The binder covered a patch formed by two helices of the RNA polymerase sigma-70 region 2 domain-containing protein from Bacteroidales. Aromatic and aliphatic side chains filled the middle of this surface, and positively charged ones lined its edges. The binder was an antibody Fv, changed in successive trials that each began from the best design so far, called the template. Every structure here was modelled, and every verdict on whether binding rose, fell or held came from calculation rather than experiment.

Target sequence: MNSESDIRNFNNLFNEYYSRFVRFAMGYLKDRPVAEDFVSEAFTLYWENRENLLPNTNAPAYILTIVKNKCINHLHHEQIRLRTEKPISAITFII

Starting design: VH: QVQLVESGGGLIQPGGSLRLSCAVSGFDFALNYYTWVRQAPGKGLEWVSVIEIDGLRAYADSVVGRFTISRDNSKNTLYLQMNSLRAEDTAVYYCASTDFSSGYLWLLEYWGQGTLVTVSS VL: DIQMTQSPSTLSASVGDRVTITCRASQSISNRLAWYQQKPGKAPKLLIYDATSLQSGVPSRFSGSGSGTEFTLTISSLQPDDFATYYCQQYSSYPPVTFGQGTKVDIK

This is the structural model for those sequences.
């Protein structure tokens, strides 16, 4: 296994995208601590699942999709009284 | 510098089909949402469709069932497949987007120059 | 859907005039409003976002104000380059984002 190479690649990915993904999450949330938590959790989920992904998976897009889903779920929990009953569209991961 | 370039417009008969393309550069293409907006001659701007990073797609009522938005991340290209075209679809079609990291969801910061679709007998 | 209504539909003005364009939303959109300028044969160009924030490269004679349901674009001293059509757009509720019908600023 290339675990040293895997760690290096993960760190590069994190350094490149973390703050940008937090800013993206802030578009939904307006609560920076929560946005930071969701982005950190998304990177952790990516790391834990990385060997189950297809070889040509776009890793930043995969992670950002997790961030978006966490944001939307959080908004639904905060807005239990929402009047709109339209279902959320299915999420498609990029293969 | 972000650049969006539309192509594929032309003259087509009612009931026909066209596929529009939008070539994108200067972005992390796979990380952004992309929007088609159209403008009939002498008329205002009308939102047509959006595709988000997670593959979520939405369409205006006037085109749903006839138009399909899609993208190819390997070619940095957005598409609009237009089927069953009507005279009312005659317009300049623009692709538009913003950087995902701006924090401004659904703001249309960058626009292409547009491609003309004319649906006429 | 949130309906956006601009007024006036057309106005005539001279170079140097102060020009004011109004956009009204059918429900509150907070500050989630953009203004675009479009010249004939060209794509729209973003001028103002979040109701009041000036996009980079846009002259300071353009300004925006308002929140909630009523918004204003102001050109403090109209220049020849400013004769164009202006659109407001809401991005508070989507899909769809919606545009005003446009305001054409013509030379008097």
């Amino acid at each position: 296994m290339n675990s040293e190479s895997d760690i290096r690649n993960f760190n590069n990915l994190f350094n490149e995208y973390y703050s940008r993904f937090v800013r993206f999450a802030m578009g939904y949330l307006k609560d920076r601590p929560v946005a930071e938590d969701f982005v950190s959790e998304a990177f952790t989920l990516y790391w834990e699942n990385r060997e189950n992904l297809l070889p040509n998976t776009n890793a930043p897009a995969y992670i950002l999709t997790i961030v978006k889903n966490k944001c939307i779920n959080h908004l639904h929990h905060e807005q239990i009284r929402l009047r709109t009953e339209k279902p959320i569209s299915a999420i498609t991961f990029i293969i | 510098q972000v650049q969006l370039v539309e192509s594929g417009g032309g003259l087509i008969q009612p009931g026909g089909s066209l596929r529009l393309s939008c070539a994108v550069s200067g972005f992390d293409f796979a990380l952004n949402y992309y929007t088609w907006v159209r403008q009939a001659p002498g008329k205002g701007l009308e939102w047509v469709s959006v595709i988000e990073i997670d593959g979520l797609r939405a369409y205006a009522d006037s085109v749903v069932g006839r138009f399909t938005i899609s993208r190819d991340n390997s070619k940095n290209t957005l598409y609009l497949q237009m089927n069953s075209l009507r005279a009312e679809d005659t317009a300049v079609y623009y692709c538009a987007s913003t950087d995902f990291s701006s924090g401004y969801l659904w703001l249309l910061e960058y626009w292409g120059q547009g491609t003309l679709v004319t649906v006429s007998s | 859907d949130i309906q956006m209504t601009q007024s006036p539909s057309t106005l005539s003005a001279s170079v140097g005039d102060r020009v004011t364009i109004t956009c009204r939303a059918s429900q509150s959109i907070s500050n989630r409003l953009a203004w675009y300028q479009q010249k004939p044969g060209k794509a729209p160009k973003l001028l103002i976002y979040d109701a009041t924030s000036l996009q980079s490269g846009v002259p300071s004679r353009f300004s925006g104000s308002g929140s909630g349901t009523e918004f204003t674009l102001t050109i403090s001293s109209l220049q020849p380059d400013d004769f164009a059509t202006y659109y407001c757009q809401q991005y508070s509720s989507y899909p769809p984002v919606t545009f005003g019908q446009g305001t054409k600023v013509d030379i008097k």

Numbering runs sequentially along each chain and follows no antibody scheme. Binder residues are marked VH or VL, and unmarked residues belong to the target.

## Trial 1: VH S101P/G103R

Both changes lay in CDR-H3. VH S101 rested against R20 and made a backbone hydrogen bond to R23, while VH G103 just grazed R23 and G27.

The pair was predicted to impair binding severely, and no reliable model of the complex emerged. Proline may have distorted the loop, or the added arginine may have been crowded and repelled near R23. The two effects could not be separated.

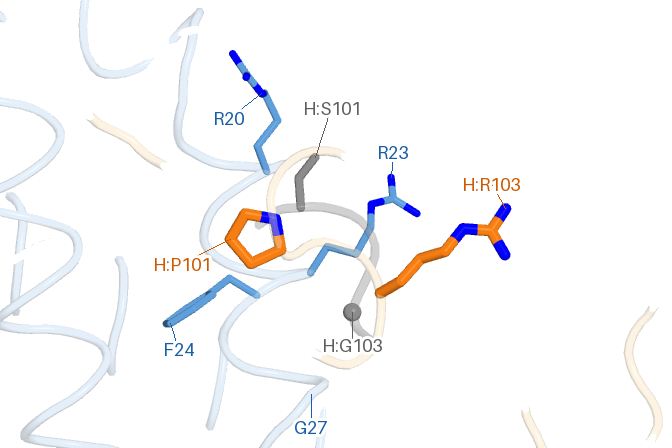
VH S101P/G103R laid onto the template's pose near R20, R23, F24 and G27, with old side chains gray, new ones orange and target residues blue. These views use one predicted model apiece and draw its polar contacts as dashes; the text goes by what most predictions agree on, which may be fewer bonds.

## Trial 2: VH F100L

VH F100, also in CDR-H3, sat among R20, F21, F24 and L64, bridging the two helices. Leucine kept the position hydrophobic but removed the ring.

This variant was a far poorer predicted binder and could not be placed on the target with confidence. Greasiness alone was evidently insufficient. A broad, flat ring probably filled this site and met its two phenylalanines in a way that a smaller, branched side chain could not.

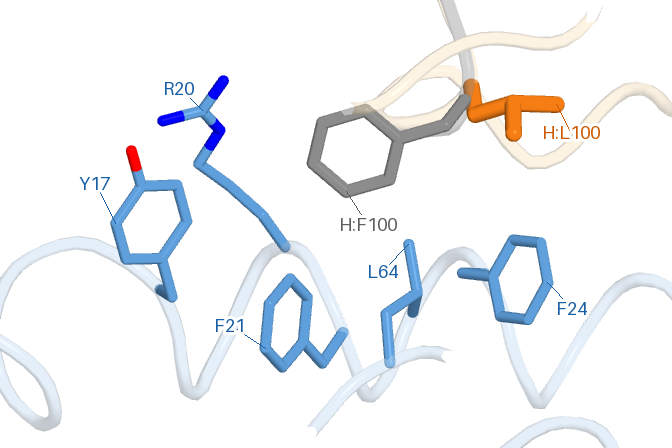
VH F100L laid onto the template's pose among Y17, R20, F21, F24 and L64.

## Trial 3: VH D54N/S101D

This trial removed a negative charge from CDR-H2 and added one to CDR-H3. VH D54 had lain against K68 and formed a salt bridge with it, and VH S101 had contacted R20 and R23.

The calculation disfavored the combination. VH N54 still touched K68 and hydrogen-bonded to N69, but the salt bridge was gone. VH D101 kept the serine's contacts and added salt bridges to R20 and R23, while VL R32 gained a hydrogen bond to the backbone of I95. These gains apparently failed to repay the loss at K68, although the aspartate could have carried a cost of its own.

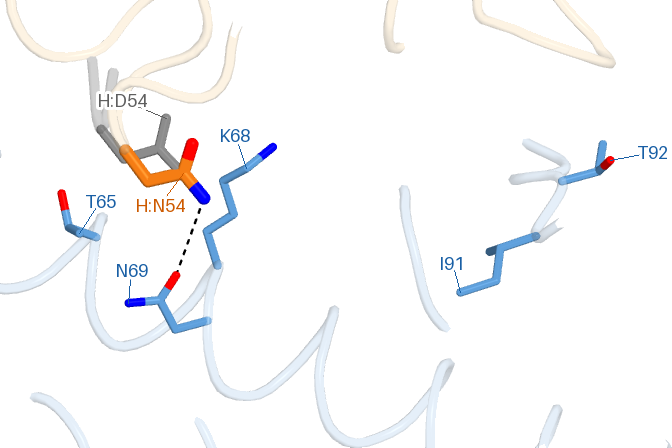
VH D54N, shown with T65, K68, N69, I91 and T92.

## Trial 4: VH D54H/F100Q

Histidine replaced VH D54, the partner of K68, and glutamine replaced VH F100, the ring between the helices.

The result was far inferior by the score, with no dependable binding geometry. Since even leucine had fared badly at VH 100, a polar amide there could explain the drop. The lost negative charge beside K68 may have added to it.

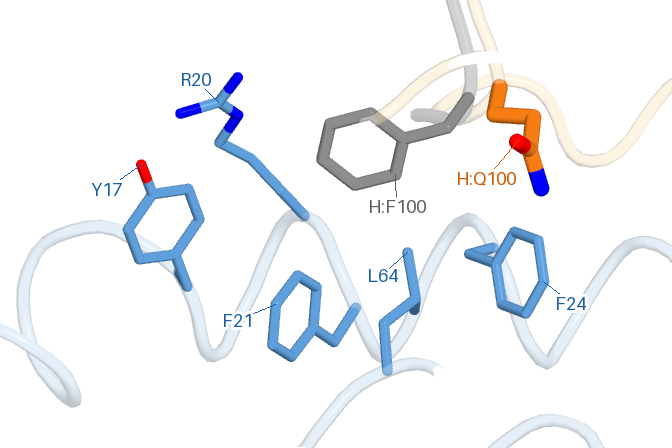
VH F100Q laid onto the template's pose, surrounded by Y17, R20, F21, F24 and L64.

## Trial 5: VH D28Q/S102Q

VH D28 in CDR-H1 formed a salt bridge with R20, whereas VH S102 in CDR-H3 had no consistent contact with the target. Both became glutamine.

Predicted binding was greatly impaired, and the model of the complex became uncertain. Neutralizing the partner of R20 was a plausible cause, but a larger residue at VH 102 might also have disturbed the loop carrying VH F100.

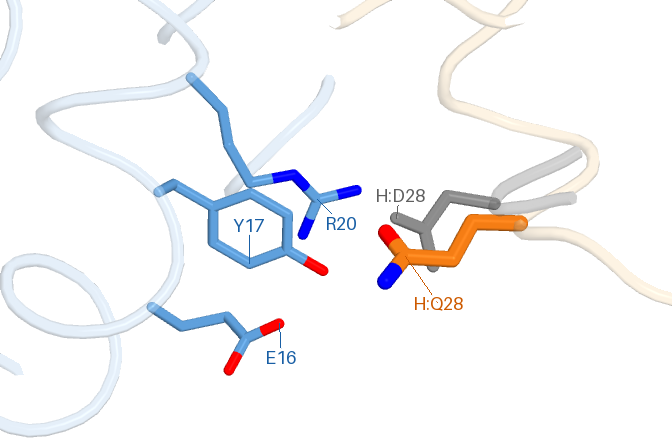
VH D28Q laid onto the template's pose beside E16, Y17 and R20.

## Trial 6: VH D54N

Here the asparagine from trial 3 was tested alone, replacing the aspartate that paired with K68.

It made a poorer predicted binder. VH N54 stayed against K68 without a salt bridge, and the antibody shifted on the target. Asparagine and aspartate are nearly the same shape, so the comparison suggested that the charge itself mattered. This change could also have accounted for the decline in trial 3.

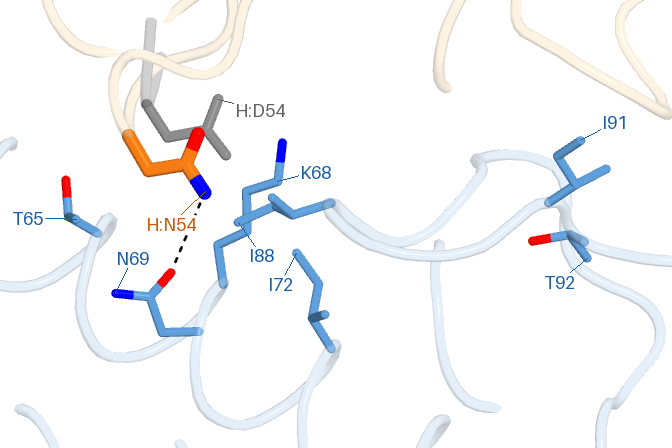
VH D54N with K68 and nearby target residues, including T65, N69 and I72.

## Trial 7: VH L56T/L105S

Two leucines became small polar residues. VH L56 in CDR-H2 only brushed K68 and S89, while VH L105 in CDR-H3 lay across F24, G27 and Y28.

The variant was inferior by the score. VH T56 had no lasting contact, VH S105 kept just a faint touch on Y28, and the binder moved. The likelier loss was at VH 105, where leucine could cover two aromatic residues and the space left by a glycine, though neither change was tested alone.

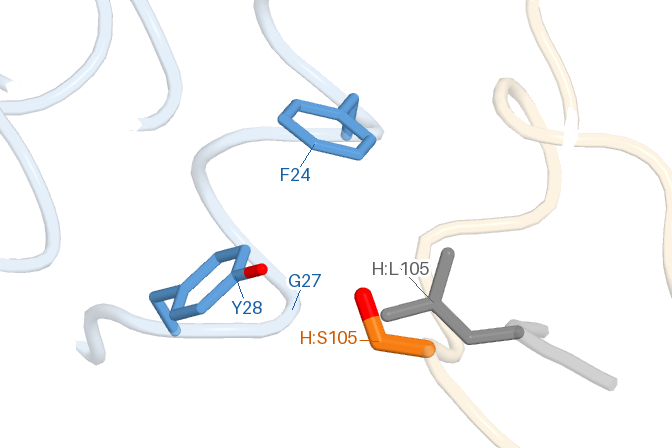
VH L105S opposite F24, G27 and Y28.

## Trial 8: VH L31R/F100T/S102D/G103N

VH L31 in CDR-H1 nestled against Y17, P60, A61 and L64, sharing L64 with VH F100. VH S102 had no regular partner, and VH G103 lightly touched R23 and G27.

The calculation strongly disfavored this set and gave no trustworthy complex. Two hydrophobic contacts had been replaced with charged or polar groups at once, which probably left the middle of the patch poorly covered. Little could be learned about VH 102 or VH 103.

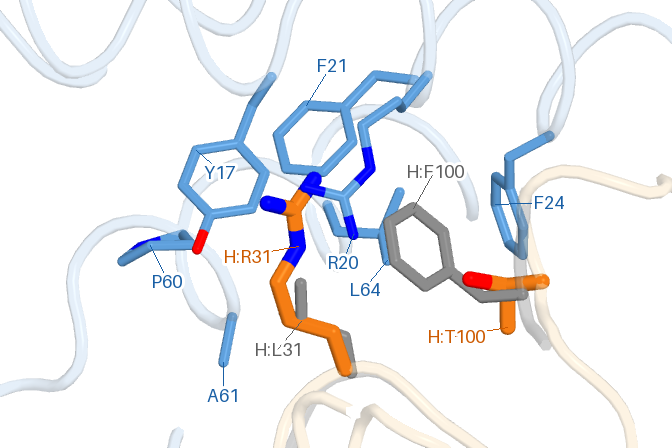
VH L31R/F100T laid onto the template's pose near Y17, R20, F21, F24, P60, A61 and L64.

## Trial 9: VH L31S

Serine alone replaced the leucine that touched Y17, P60, A61 and L64.

This was a much poorer predicted binder, and its position on the target was unresolved. Proline, alanine and leucine offer a small hydroxyl group little in return for burial. Both serine and the earlier arginine were consistent with a need for nonpolar bulk at VH 31.

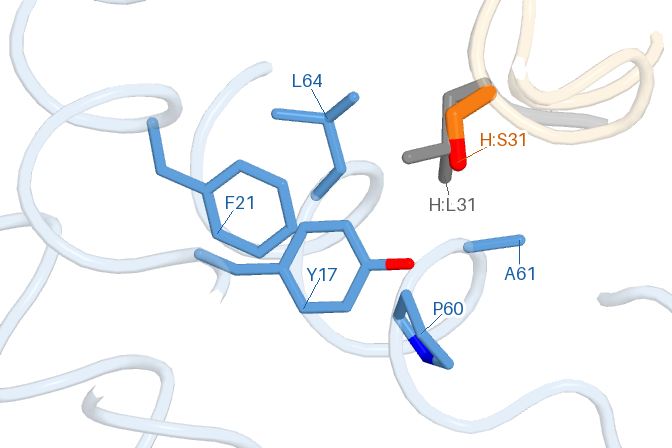
VH L31S laid onto the template's pose, facing Y17, F21, P60, A61 and L64.

## Trial 10: VH S101I

Isoleucine took the place of the serine that leaned on R20 and bonded through its backbone to R23.

The change was predicted to impair binding sharply, leaving no credible arrangement of the two proteins. Aspartate had at least preserved the local contacts in trial 3. A bulky, branched hydrophobe may have fitted badly beside two arginines or strained the backbone next to VH F100.

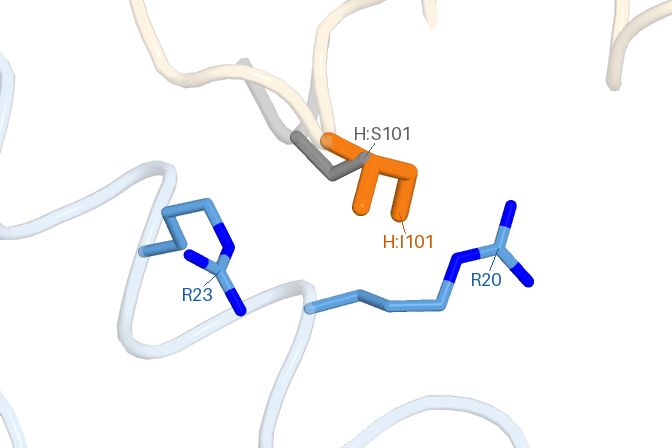
VH S101I laid onto the template's pose next to R20 and R23.

## Trial 11: VH E52I/F100E/S101G/S102A

VH E52 in CDR-H2 supplied another salt bridge to K68. It was changed along with the ring of VH F100, the R20 and R23 contact at VH S101, and the unengaged VH S102.

The design was far inferior by the score, and the prediction settled on no convincing complex. A carboxylate in the hydrophobic site of VH F100 was probably costly, as was losing a partner for K68, but four simultaneous changes left the blame unassigned.

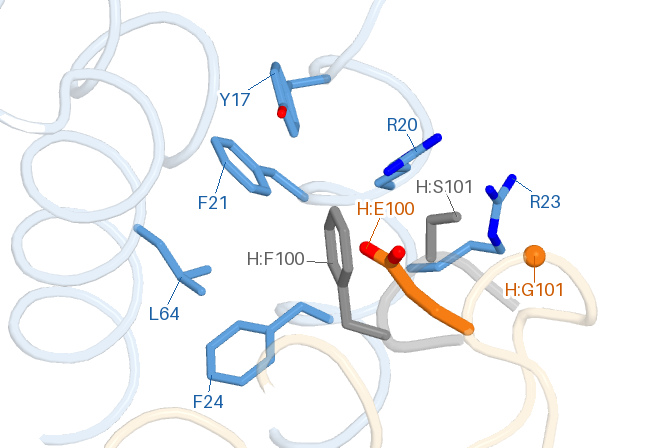
VH F100E/S101G with Y17, R20, F21, R23, F24 and L64.

## Trial 12: VH I53F

VH I53 sat between the two acidic residues of CDR-H2 and touched only L64. Phenylalanine offered a larger nonpolar surface.

The calculation favored the change, and this design became the template. VH F53 kept L64 and also reached F24, T65 and K68. The ring seemed to fill space that isoleucine had left open, spanning both helices and lying against the lysine that its neighbors held by charge.

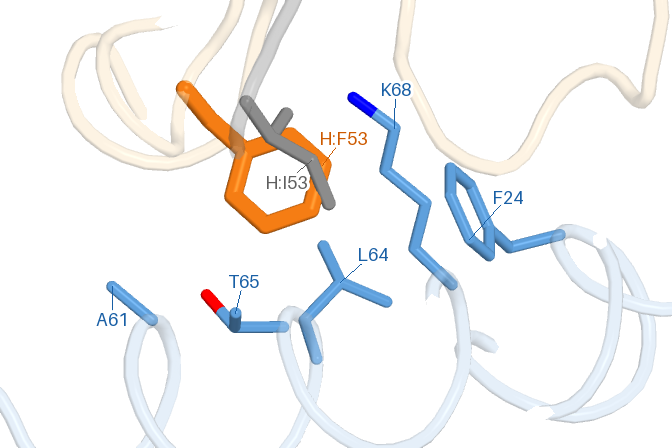
VH I53F among F24, A61, L64, T65 and K68.

## Trial 13: VH E52Q/F53H

VH E52, salt-bridged to K68, became a neutral amide. The new VH F53, which touched F24, L64, T65 and K68, became a smaller, polar ring.

This was a far poorer predicted binder than the template. VH Q52 made only a hydrogen bond to K68. VH H53 retained L64, T65 and K68 and hydrogen-bonded to T65, but lost F24. As the binder shifted, VH D54 came against T65 and VL Y94 left I95. The new hydrogen bonds were probably poor substitutes for a charge pair and aromatic packing, although the share of each change was unknown.

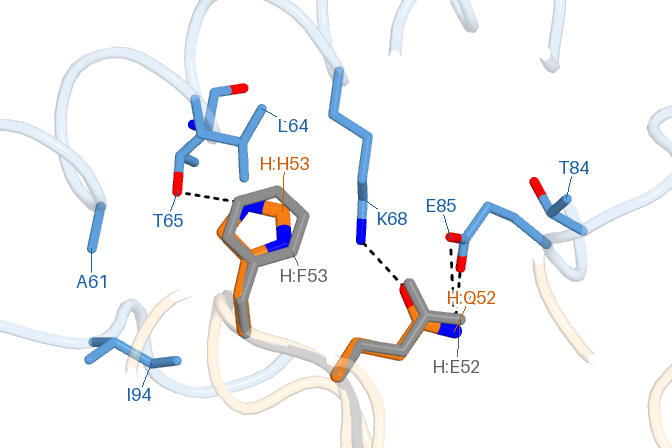
VH E52Q/F53H near L64, T65 and K68, with the old binder laid onto the new pose.

## Trial 14: VH D28E and VL S30D/S93P/Y94L

The template was still the design carrying VH I53F. VH D28 paired with R20, and VL S30 in CDR-L1 had no stable contact. In CDR-L3, VL S93 skimmed T92 and F93, and VL Y94 rested on I95 at the target's C-terminus.

Together the four changes were predicted to improve binding, and all were carried forward. VH E28 kept the salt bridge and added a hydrogen bond to Y17. VL P93 settled against Y28, VL L94 just reached I72, and VL D30 remained unengaged. In the shifted complex, VH L105 lay more firmly on G27 and VL R32 bonded to that residue's backbone, while VH L31 lost Y17.

The longer acid may have helped by adding reach without losing charge, and CDR-L3 may have gained by trading the target's tail for its helices. No single change could be credited.

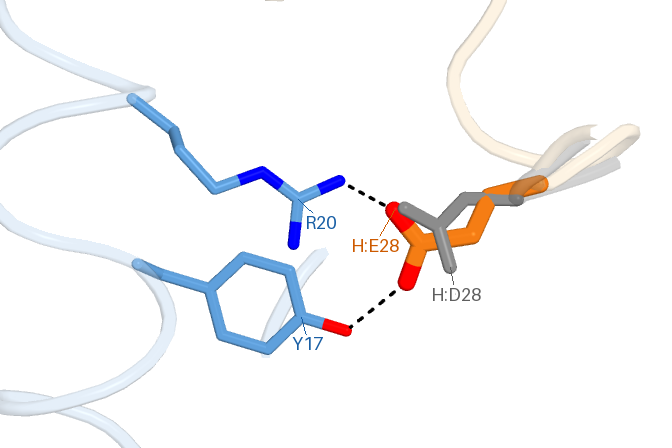
VH D28E beside Y17 and R20.

## Trial 15: VH Y34M/A58T

Neither VH Y34 in CDR-H1 nor VH A58 in CDR-H2 made a persistent contact with the target.

The variant was superior by the score, and both changes were kept. The new methionine and threonine did not engage the target either, so contacts did not explain the gain. An indirect effect on how the loops were supported was possible.

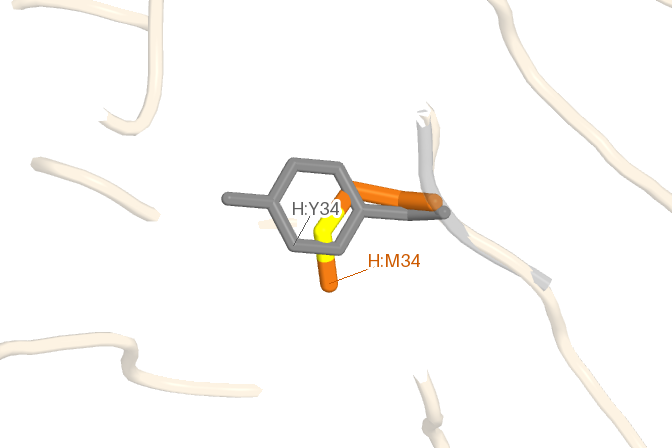
VH Y34M, with no target residue close enough to be drawn.

## What this target wants

The design from trial 15 was the best overall, a far better predicted binder than the start, with a confidently modelled interface. It carried VH D28E/Y34M/I53F/A58T and VL S30D/S93P/Y94L.

Final design: VH: QVQLVESGGGLIQPGGSLRLSCAVSGFEFALNYMTWVRQAPGKGLEWVSVIEFDGLRTYADSVVGRFTISRDNSKNTLYLQMNSLRAEDTAVYYCASTDFSSGYLWLLEYWGQGTLVTVSS VL: DIQMTQSPSTLSASVGDRVTITCRASQSIDNRLAWYQQKPGKAPKLLIYDATSLQSGVPSRFSGSGSGTEFTLTISSLQPDDFATYYCQQYSPLPPVTFGQGTKVDIK

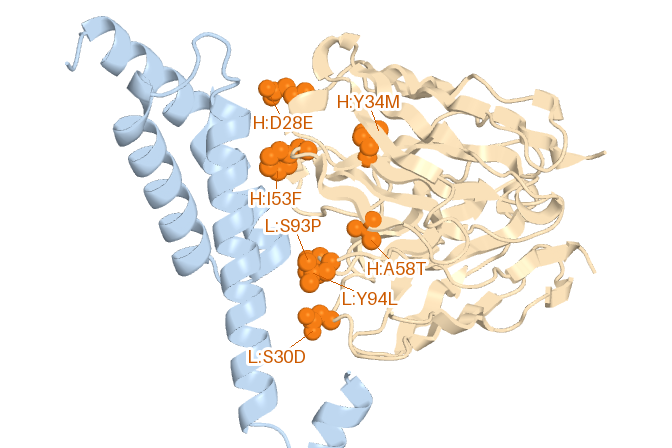
The whole final complex, with the target pale blue, the binder pale orange and the side chains that differ from the start as orange spheres.

The predictions favored a hydrophobic center built around F24 and L64, with phenylalanines at VH 100 and VH 53 and a leucine at VH 31 covering P60, A61 and L64. The neighboring surface at F24, G27 and Y28 was covered by VH L105, joined in the final model by VH Y33 and VL P93.

At the basic edges, they favored acids: VH E52 and VH D54 for K68, and VH E28 for R20. The evidence was clearest for VH D54, the only one neutralized on its own. VH 101 was best left a serine, small and polar, with its backbone bonded to R23.

The changes to avoid, by these calculations, were shrinking the central hydrophobes or making them polar, neutralizing the acids, and placing a bulky hydrophobe at VH 101. Extra salt bridges or hydrogen bonds did not rescue the variants that gave up an existing charge pair with K68.